# A nanobody meets the DjlA N-terminal domain: a walk across the interface

Our target is the co-chaperone DjlA N-terminal domain-containing protein from Bacteroidales.

Target sequence: MNVILSKQEKYAIVSVLIKIMEADGIIDPHEVEFLDGVLVDLNISEQEMEIIQEYDLGQDIAIIKQLSNEKMNAAKELFIKMAKCDGYADPRELQIISSLA

The binder is a nanobody, numbered sequentially along its chain. Starting design: QVQLVESGGGSVQPGGSLRLSCVVSGYTYSIDAIGWFRQVPGKGLEWVSGINLRDDITYYADSVKGRFTISQDNAKNTVYLQMNSLKPEDTAMYYCAAGLRFSRDAGLYAYWGKGTQVTVSS

Backbone model:
């Protein structure tokens, strides 16, 4: 990810990734490995994860819809990669992604 | 890679005690919850107990409250389930599982041990 994000933008993106992971009620190791790579890349601490897990989807959408086109495209690429971690995108995961359009 | 290894199962008489261990290895950055689940052959998984690793908050199914205690030893990367006053209905394969946050839903745990058998019989 080659854009500079604010703290709130990072938190909203990670919060959406977690919601995509949980959307079909089954989390597998590939999704966790992908999430962990994003957390390292964005320099998210364990303490920040506690904050992020309190974000609701409405808060996430509000922040993400205000992203610049460059930031939005980068975020959408992450969301799609998460949804495809097991080689199959679940309709519930795709529904979350479409709500951000 | 996160790996979980259970131990401490065995056979005991009703009223007896066992202490299960779940040794966690691999990275822990996004993982904050360990749960214990159990399964009787031919039946679904039943949630037993859980712990949040960062804040040490513990959770118990009604069927085990007062008899089971979950705890952790961070120096050993180990979660324990102390099982007291065991009953024949506690007989099951016990699994530890790791996930991002506490849930009673087995599906939200990405990593699972192979299980350890607990048998309570007279």
């Amino acid at each position: 990810m080659n854009v500079i994000l604010s703290k709130q933008e990072k938190y909203a993106i990670v919060s959406v990734l977690i919601k995509i992971m949980e959307a079909d009620g089954i989390i597998d190791p590939h999704e966790v490995e992908f999430l962990d790579g994003v957390l390292v890349d964005l320099n998210i601490s364990e303490q920040e994860m506690e904050i992020i897990q309190e974000y609701d989807l409405g808060q996430d959408i509000a922040i993400i819809k205000q992203l610049s086109n460059e930031k939005m495209n980068a975020a959408k690429e992450l969301f799609i990669k998460m949804a495809k971690c097991d080689g199959y995108a679940d309709p519930r995961e795709l529904q979350i992604i479409s709500s951000l359009a | 890679q996160v790996q979980l290894v259970e131990s401490g199962g065995g056979s005991v008489q009703p009223g007896g005690s066992l202490r299960l261990s779940c040794v966690v290895s691999g990275y822990t950055y996004s993982i904050d919850a360990i749960g214990w689940f159990r399964q009787v052959p031919g039946k679904g998984l039943e949630w037993v107990s859980g712990i949040n690793l960062r804040d040490d908050i513990t959770y118990y199914a009604d069927s085990v409250k007062g008899r089971f205690t979950i705890s952790q030893d961070n120096a050993k990367n180990t979660v324990y389930l102390q099982m007291n006053s065991l009953k024949p209905e506690d007989t099951a394969m016990y699994y530890c599982a790791a996930g991002l946050r506490f849930s009673r839903d087995a599906g939200l745990y990405a990593y699972w041990g192979k299980g350890t058998q607990v048998t309570v019989s007279s």

Everything here is computed, not measured: models generated the complexes, and the effects on binding were predicted by scoring those modelled interfaces.

## CDR3 beside Ile27

The first candidate carries one substitution, Gly107Ser, made on the starting design, which serves as our template. Gly107 sits in CDR3, where its backbone hydrogen-bonds to the backbone of target Ile27. Should Gly107Ser be adopted, the target is predicted to be held far more weakly. The model finds no reliable placement for Ser107, so we cannot list new contacts. Glycine has no side chain, and perhaps even a small one is unwelcome here. The template stays as it was.

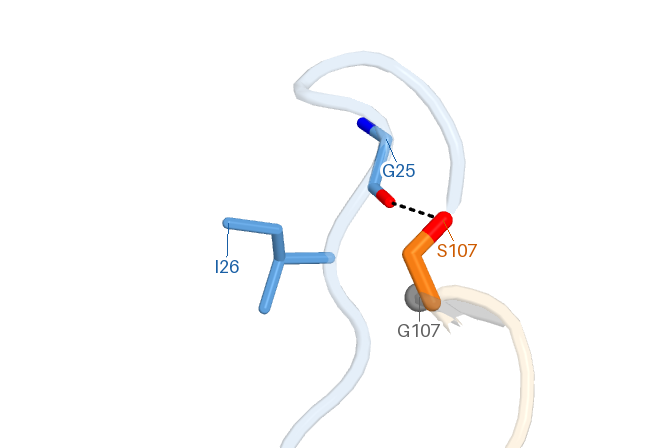
Close-up of Gly107Ser, with the old residue gray, the new side chain orange and target residues Gly25 and Ile26 blue. Dashes in these pictures mark polar contacts in a single prediction; a bond that most other predictions lack is treated as absent in the text.

The next candidate combines Leu100Met/Gly107Ser. On the template, Leu100 in CDR3 packs against target Ile18, Met21 and Leu35, while Gly107 makes its backbone bond to Ile27. Note: Leu100Met/Gly107Ser is expected to weaken the complex with the target severely. Neither new residue settles into a trustworthy position. Gly107Ser alone has already been predicted to do great harm, so this pair tells us little about methionine at 100. We keep the template.

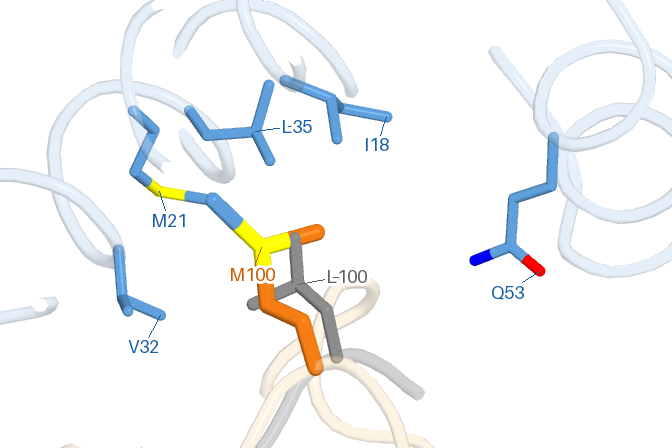
Close-up of Leu100Met, with target residues including Ile18, Met21 and Leu35.

## From Asp36 to Glu22: CDR1 and CDR3

Now to CDR1, with Ser30Arg. Ser30 hydrogen-bonds to target Asp36 through both its backbone and its side chain. If Ser30Arg is introduced, the predicted verdict for binding is severe impairment. The modelled pose of Arg30 is too uncertain to read contacts from. Arginine's positive charge might seem suited to Asp36, so its much greater size is the likelier problem. The template is unchanged.

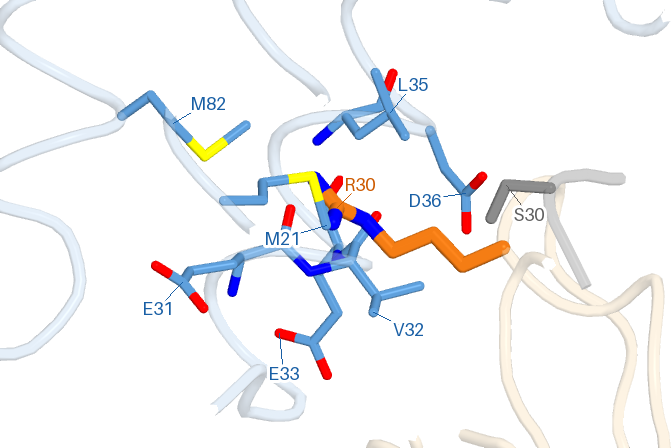
Close-up of Ser30Arg, laid onto the earlier design's pose, with target residues including Val32, Leu35 and Asp36.

Back in CDR3, the candidate is Leu108Trp. Leu108 packs on target Glu22, Gly25 and Ile27. The binder with Leu108Trp is predicted to bind the target far less avidly than the template. No dependable contacts emerge for Trp108. Tryptophan keeps the hydrophobic character but is much bulkier, so the space beside these residues may be too small for it. Leu108 remains.

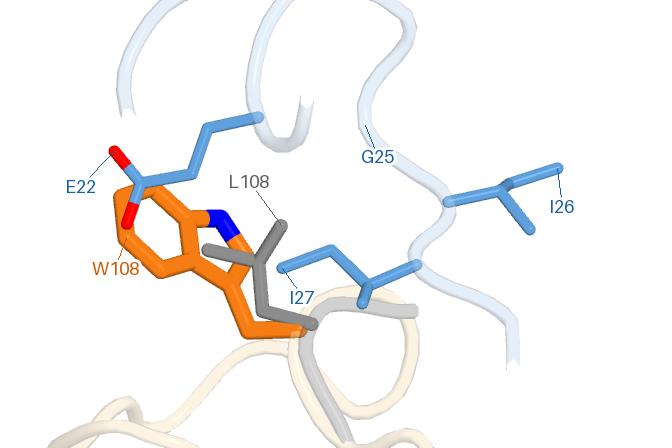
Close-up of Leu108Trp, laid onto the earlier design's pose, with target residues Glu22, Gly25, Ile26 and Ile27.

Ile31Phe returns us to CDR1. Ile31 lies at the edge of the contact, only just reaching target Val32. Should Ile31Phe be adopted, the target is predicted to be held far more weakly. Phe31 has no well-defined placement in the model. A larger aromatic ring may crowd this edge, though the contacts themselves don't show it. The template carries on.

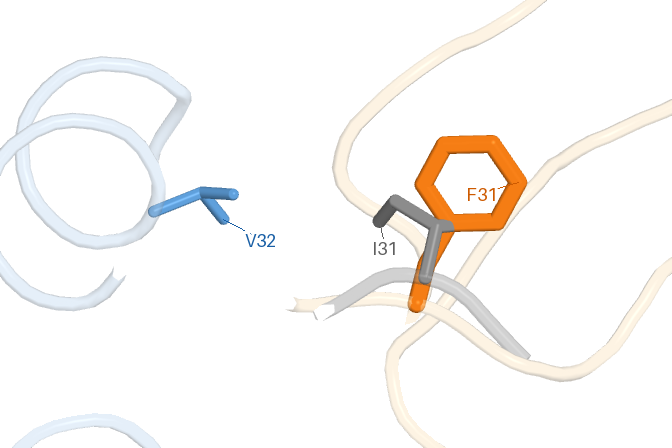
Close-up of Ile31Phe, with target residue Val32.

The next candidate puts two prolines into CDR3: Arg101Pro/Gly107Pro. Arg101 forms a salt bridge with target Glu22 and packs on Gln53; Gly107 holds Ile27 backbone to backbone. Note: Arg101Pro/Gly107Pro is expected to weaken the complex with the target drastically. Neither proline is placed with confidence. Proline cannot carry arginine's charge, and its backbone has no N–H to offer, so either change could plausibly hurt; the pair doesn't separate them. Both are dropped.

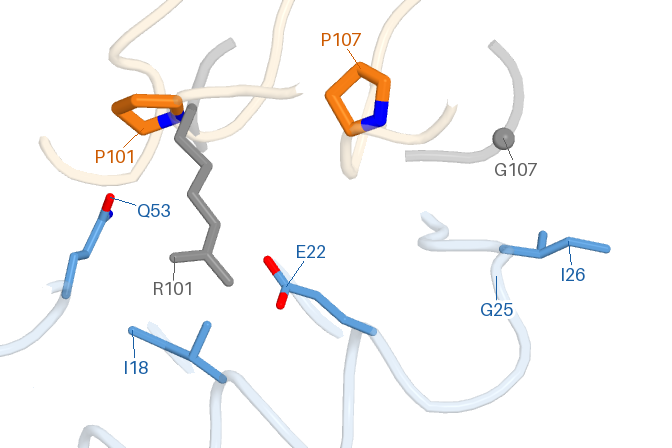
Close-up of Arg101Pro/Gly107Pro, laid onto the earlier design's pose, with target residues including Glu22, Gly25 and Gln53.

Leu108 comes up again, this time as Leu108Thr. The leucine still packs on Glu22, Gly25 and Ile27 of the target. If Leu108Thr is introduced, the predicted verdict for binding is severe impairment. Thr108 gets no firm pose. Threonine is smaller and more polar, so it probably gives up hydrophobic packing, notably against Ile27. The template keeps its leucine.

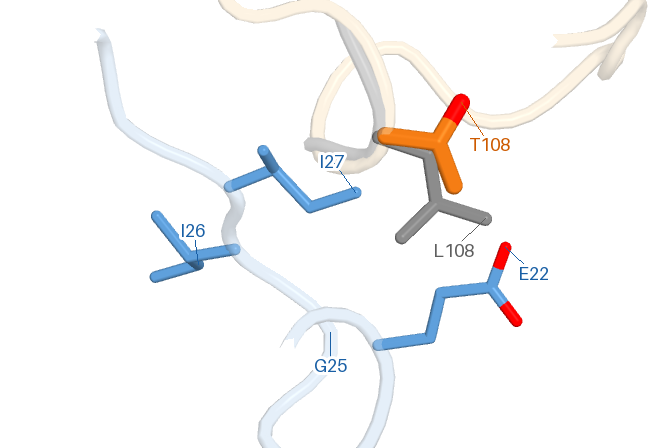
Close-up of Leu108Thr, laid onto the earlier design's pose, with target residues Glu22, Gly25, Ile26 and Ile27.

## CDR2 and the acidic helix residues

We reach CDR2 with Asp55Arg. Asp55 makes no lasting contact with the target, though Glu54 is nearby. The binder with Asp55Arg is predicted to bind the target more avidly than the template. Arg55 forms a salt bridge with Glu54. Elsewhere, Tyr29 now also packs on Glu46, while Ser30 loses its backbone bond to Asp36 but keeps the side-chain one. Replacing a negative charge with a positive one near an acidic residue is the likely benefit. Asp55Arg is carried forward, and this design becomes the template.

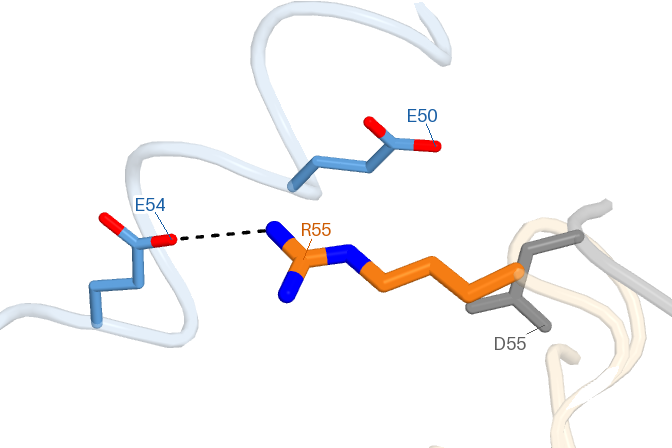
Close-up of Asp55Arg, with target residues Glu50 and Glu54.

On the new template, Gly107Asn revisits the CDR3 glycine and its backbone bond to Ile27. Should Gly107Asn be adopted, the target is predicted to be held more weakly. This time the pose is readable: the backbone bond survives and Asn107 packs on Ile26, but Leu108 loses its packing on Glu22. The added side chain may disturb its neighbor, so keeping the bond is apparently not enough. Gly107 stays.

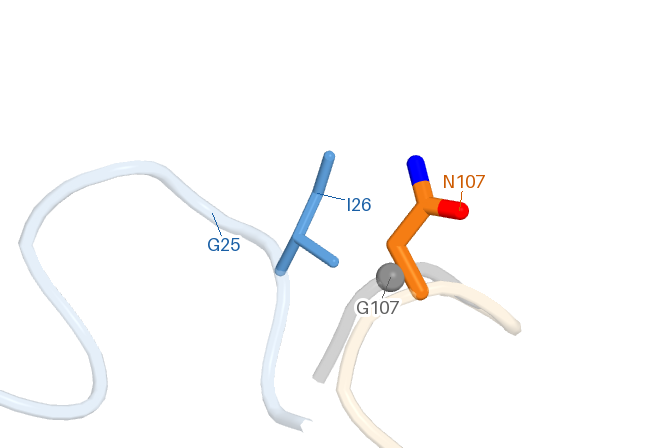
Close-up of Gly107Asn, with target residues Gly25 and Ile26.

Ser30Gly/Arg55Leu touches two loops. Ser30 in CDR1 has its side-chain hydrogen bond to Asp36, and Arg55 in CDR2 its salt bridge to Glu54. Note: Ser30Gly/Arg55Leu is expected to weaken the complex with the target greatly. The model commits to no position for either replacement. Glycine lacks the hydroxyl and leucine lacks the charge, so both losses are plausible causes, but we can't apportion them. The template holds.

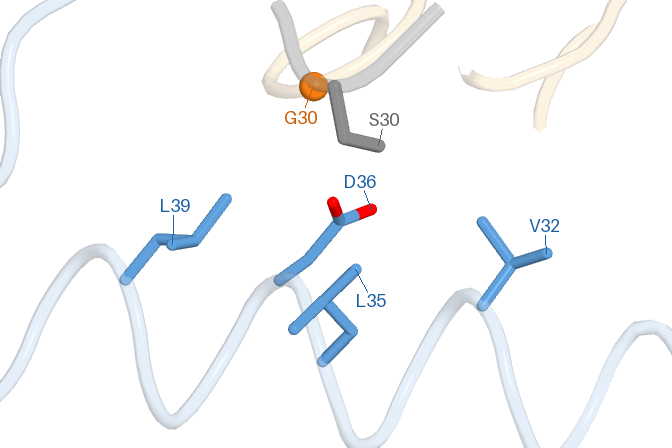
Close-up of Ser30Gly, with target residues Val32, Leu35, Asp36 and Leu39.

Next comes Arg54Lys/Leu108Tyr. Arg54 in CDR2 packs on target Glu46 and Glu50; Leu108 in CDR3 packs on Glu22, Gly25 and Ile27. If Arg54Lys/Leu108Tyr is introduced, the predicted verdict for binding is severe impairment. Contacts for both new residues remain unresolved. Lysine preserves the positive charge, whereas tyrosine brings a larger, more polar side chain to 108. That makes tyrosine a suspect, not a proven culprit. Neither is kept.

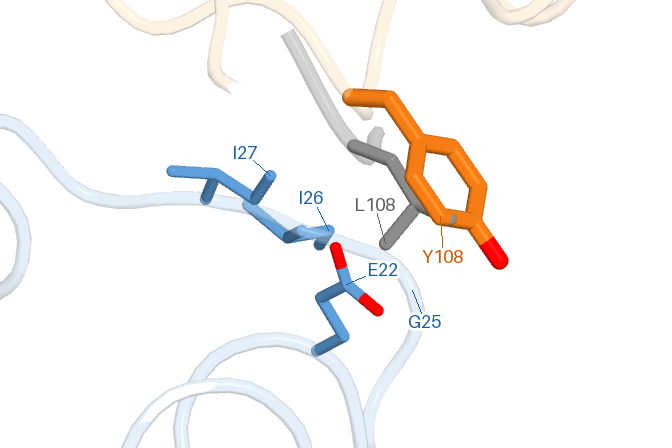
Close-up of Leu108Tyr, with target residues Glu22, Gly25, Ile26 and Ile27.

Arg55Asp/Tyr109Leu restores the original acid at 55 and changes a CDR3 tyrosine. Arg55 is bridged to Glu54, while Tyr109 makes only marginal contact with Ile27. The binder with Arg55Asp/Tyr109Leu is predicted to bind the target far less avidly than the template. Neither residue can be placed securely. Losing the attraction to Glu54 probably contributes, but the share due to Tyr109Leu is unknown. Arg55 and Tyr109 remain.

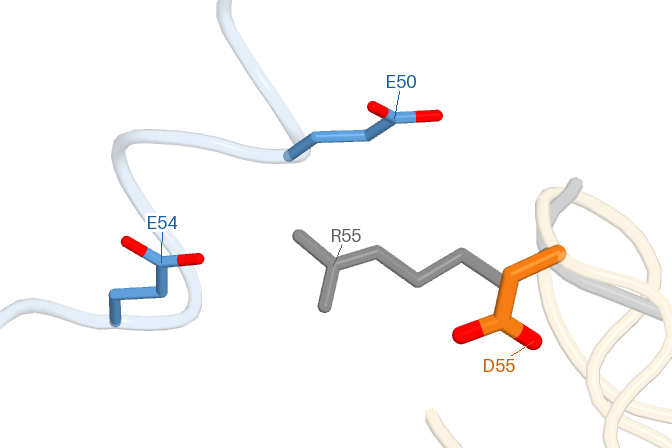
Close-up of Arg55Asp, laid onto the earlier design's pose, with target residues Glu50 and Glu54.

## Charge and packing across the three loops

Leu108Arg asks for a charged side chain where leucine packs on Glu22, Gly25 and Ile27. Should Leu108Arg be adopted, the target is predicted to be held more weakly. Arg108 hydrogen-bonds to the backbone of Glu22 and packs on that residue, but the packing on Gly25 and Ile27 goes. Thr28 gains packing on Asp36, while Arg55 loses its salt bridge with Glu54. Those losses may outweigh the gains. The template retains Leu108.

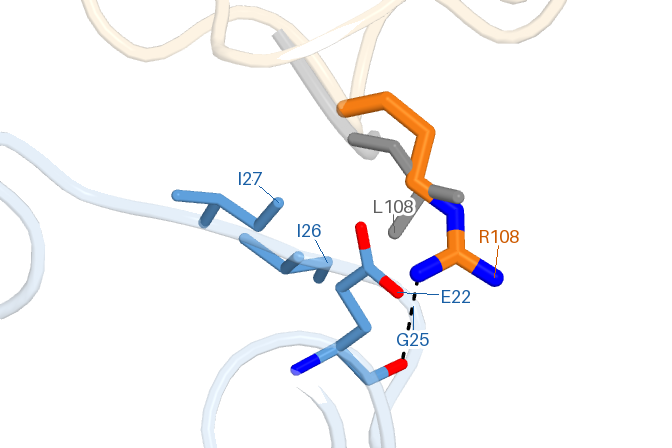
Close-up of Leu108Arg, with target residues Glu22, Gly25, Ile26 and Ile27.

Arg54Ala/Tyr111Met pairs CDR2 with CDR3. Arg54 packs on Glu46 and Glu50; Tyr111 packs on target Pro29 and Val32. Note: Arg54Ala/Tyr111Met is expected to weaken the complex with the target heavily. No settled geometry is available for Ala54 or Met111. One change removes a positive charge beside two acids, the other an aromatic ring beside Pro29; their effects cannot be separated. Both originals stay.

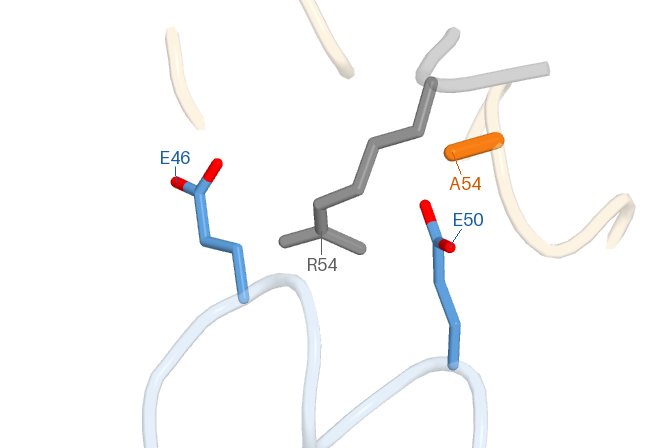
Close-up of Arg54Ala, with target residues Glu46 and Glu50.

Tyr29Ile takes us to CDR1. Tyr29 packs on Leu39 and Glu46, and its side chain hydrogen-bonds to the backbone of Ile44. If Tyr29Ile is introduced, the predicted verdict for binding is improvement. Ile29 keeps the packing but loses that hydrogen bond. Thr28 now packs on Asp36, and Ser30 regains its backbone bond there; Leu108 no longer packs on Glu22. A compact hydrophobic side chain seems sufficient beside Leu39, and the neighboring gains may tip the balance. Tyr29Ile joins the template.

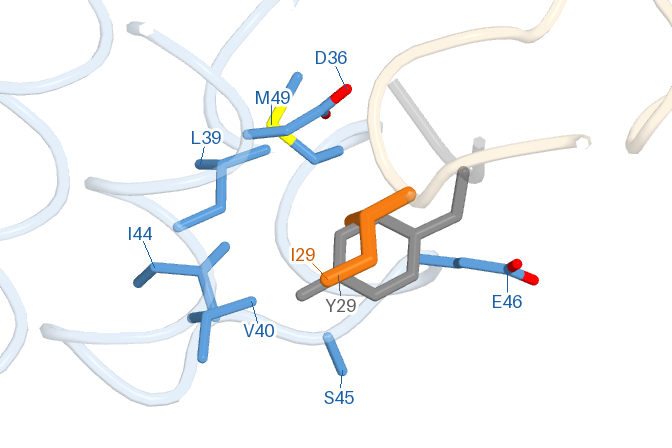
Close-up of Tyr29Ile, with target residues including Leu39, Ile44 and Glu46.

On this template, consider Tyr27Arg/Leu108Arg. Tyr27 in CDR1 has no stable target contact, and Leu108 now packs only on Gly25 and Ile27. The binder with Tyr27Arg/Leu108Arg is predicted to bind the target more avidly than the template. Arg27 still makes no stable contact. Arg108 hydrogen-bonds to the backbone of Glu22 and packs on Gly25, while Arg101 loses its packing on Gln53. Added positive charge may suit this acidic surface, but the contacts don't reveal how much each arginine contributes. Both are carried forward.

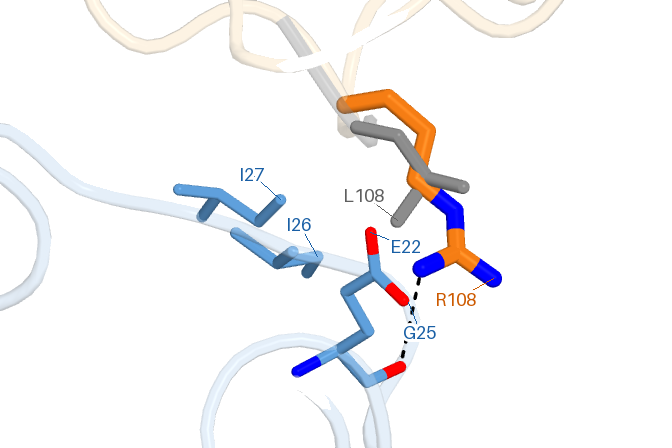
Close-up of Leu108Arg, with target residues Glu22, Gly25, Ile26 and Ile27.

## The assembled interface

That last candidate is the best overall, combining Asp55Arg, Tyr29Ile and Tyr27Arg/Leu108Arg. It is predicted to bind far better than the starting design, with a confidently modelled interface. Final sequence: QVQLVESGGGSVQPGGSLRLSCVVSGRTISIDAIGWFRQVPGKGLEWVSGINLRRDITYYADSVKGRFTISQDNAKNTVYLQMNSLKPEDTAMYYCAAGLRFSRDAGRYAYWGKGTQVTVSS

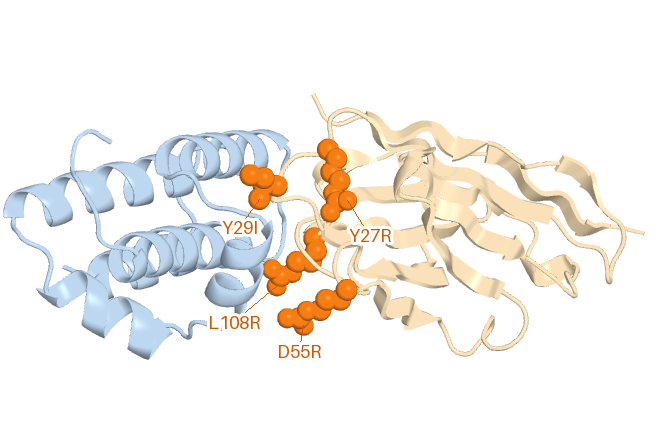
The whole final complex, with the target pale blue, the binder pale orange and the side chains that differ from the start shown as orange spheres.

## What this target wants from a binder

The predictions favor positive charge opposite the target's acids: Arg101 at Glu22, Arg54 near Glu46 and Glu50, and Arg55 at Glu54. Only the gain at 55 was isolated.

In CDR1, they favor a compact hydrophobic residue at 29 beside Leu39 and Glu46, and serine at 30 for Asp36. Avoid arginine at 30 and phenylalanine at 31.

In CDR3, keep Gly107: serine and asparagine each look harmful alone. Leu100, packed on Ile18 and Met21, and Tyr111, on Pro29 and Val32, supply nonpolar contact, though their replacements were never tested alone.

Position 108 depends on context. Tryptophan and threonine look poor, and tyrosine fared badly alongside Arg54Lys. Arginine was unfavorable alone on the earlier template, yet favorable with Arg27 once Ile29 was present. Whether Ile29 or Arg27 makes the difference remains open.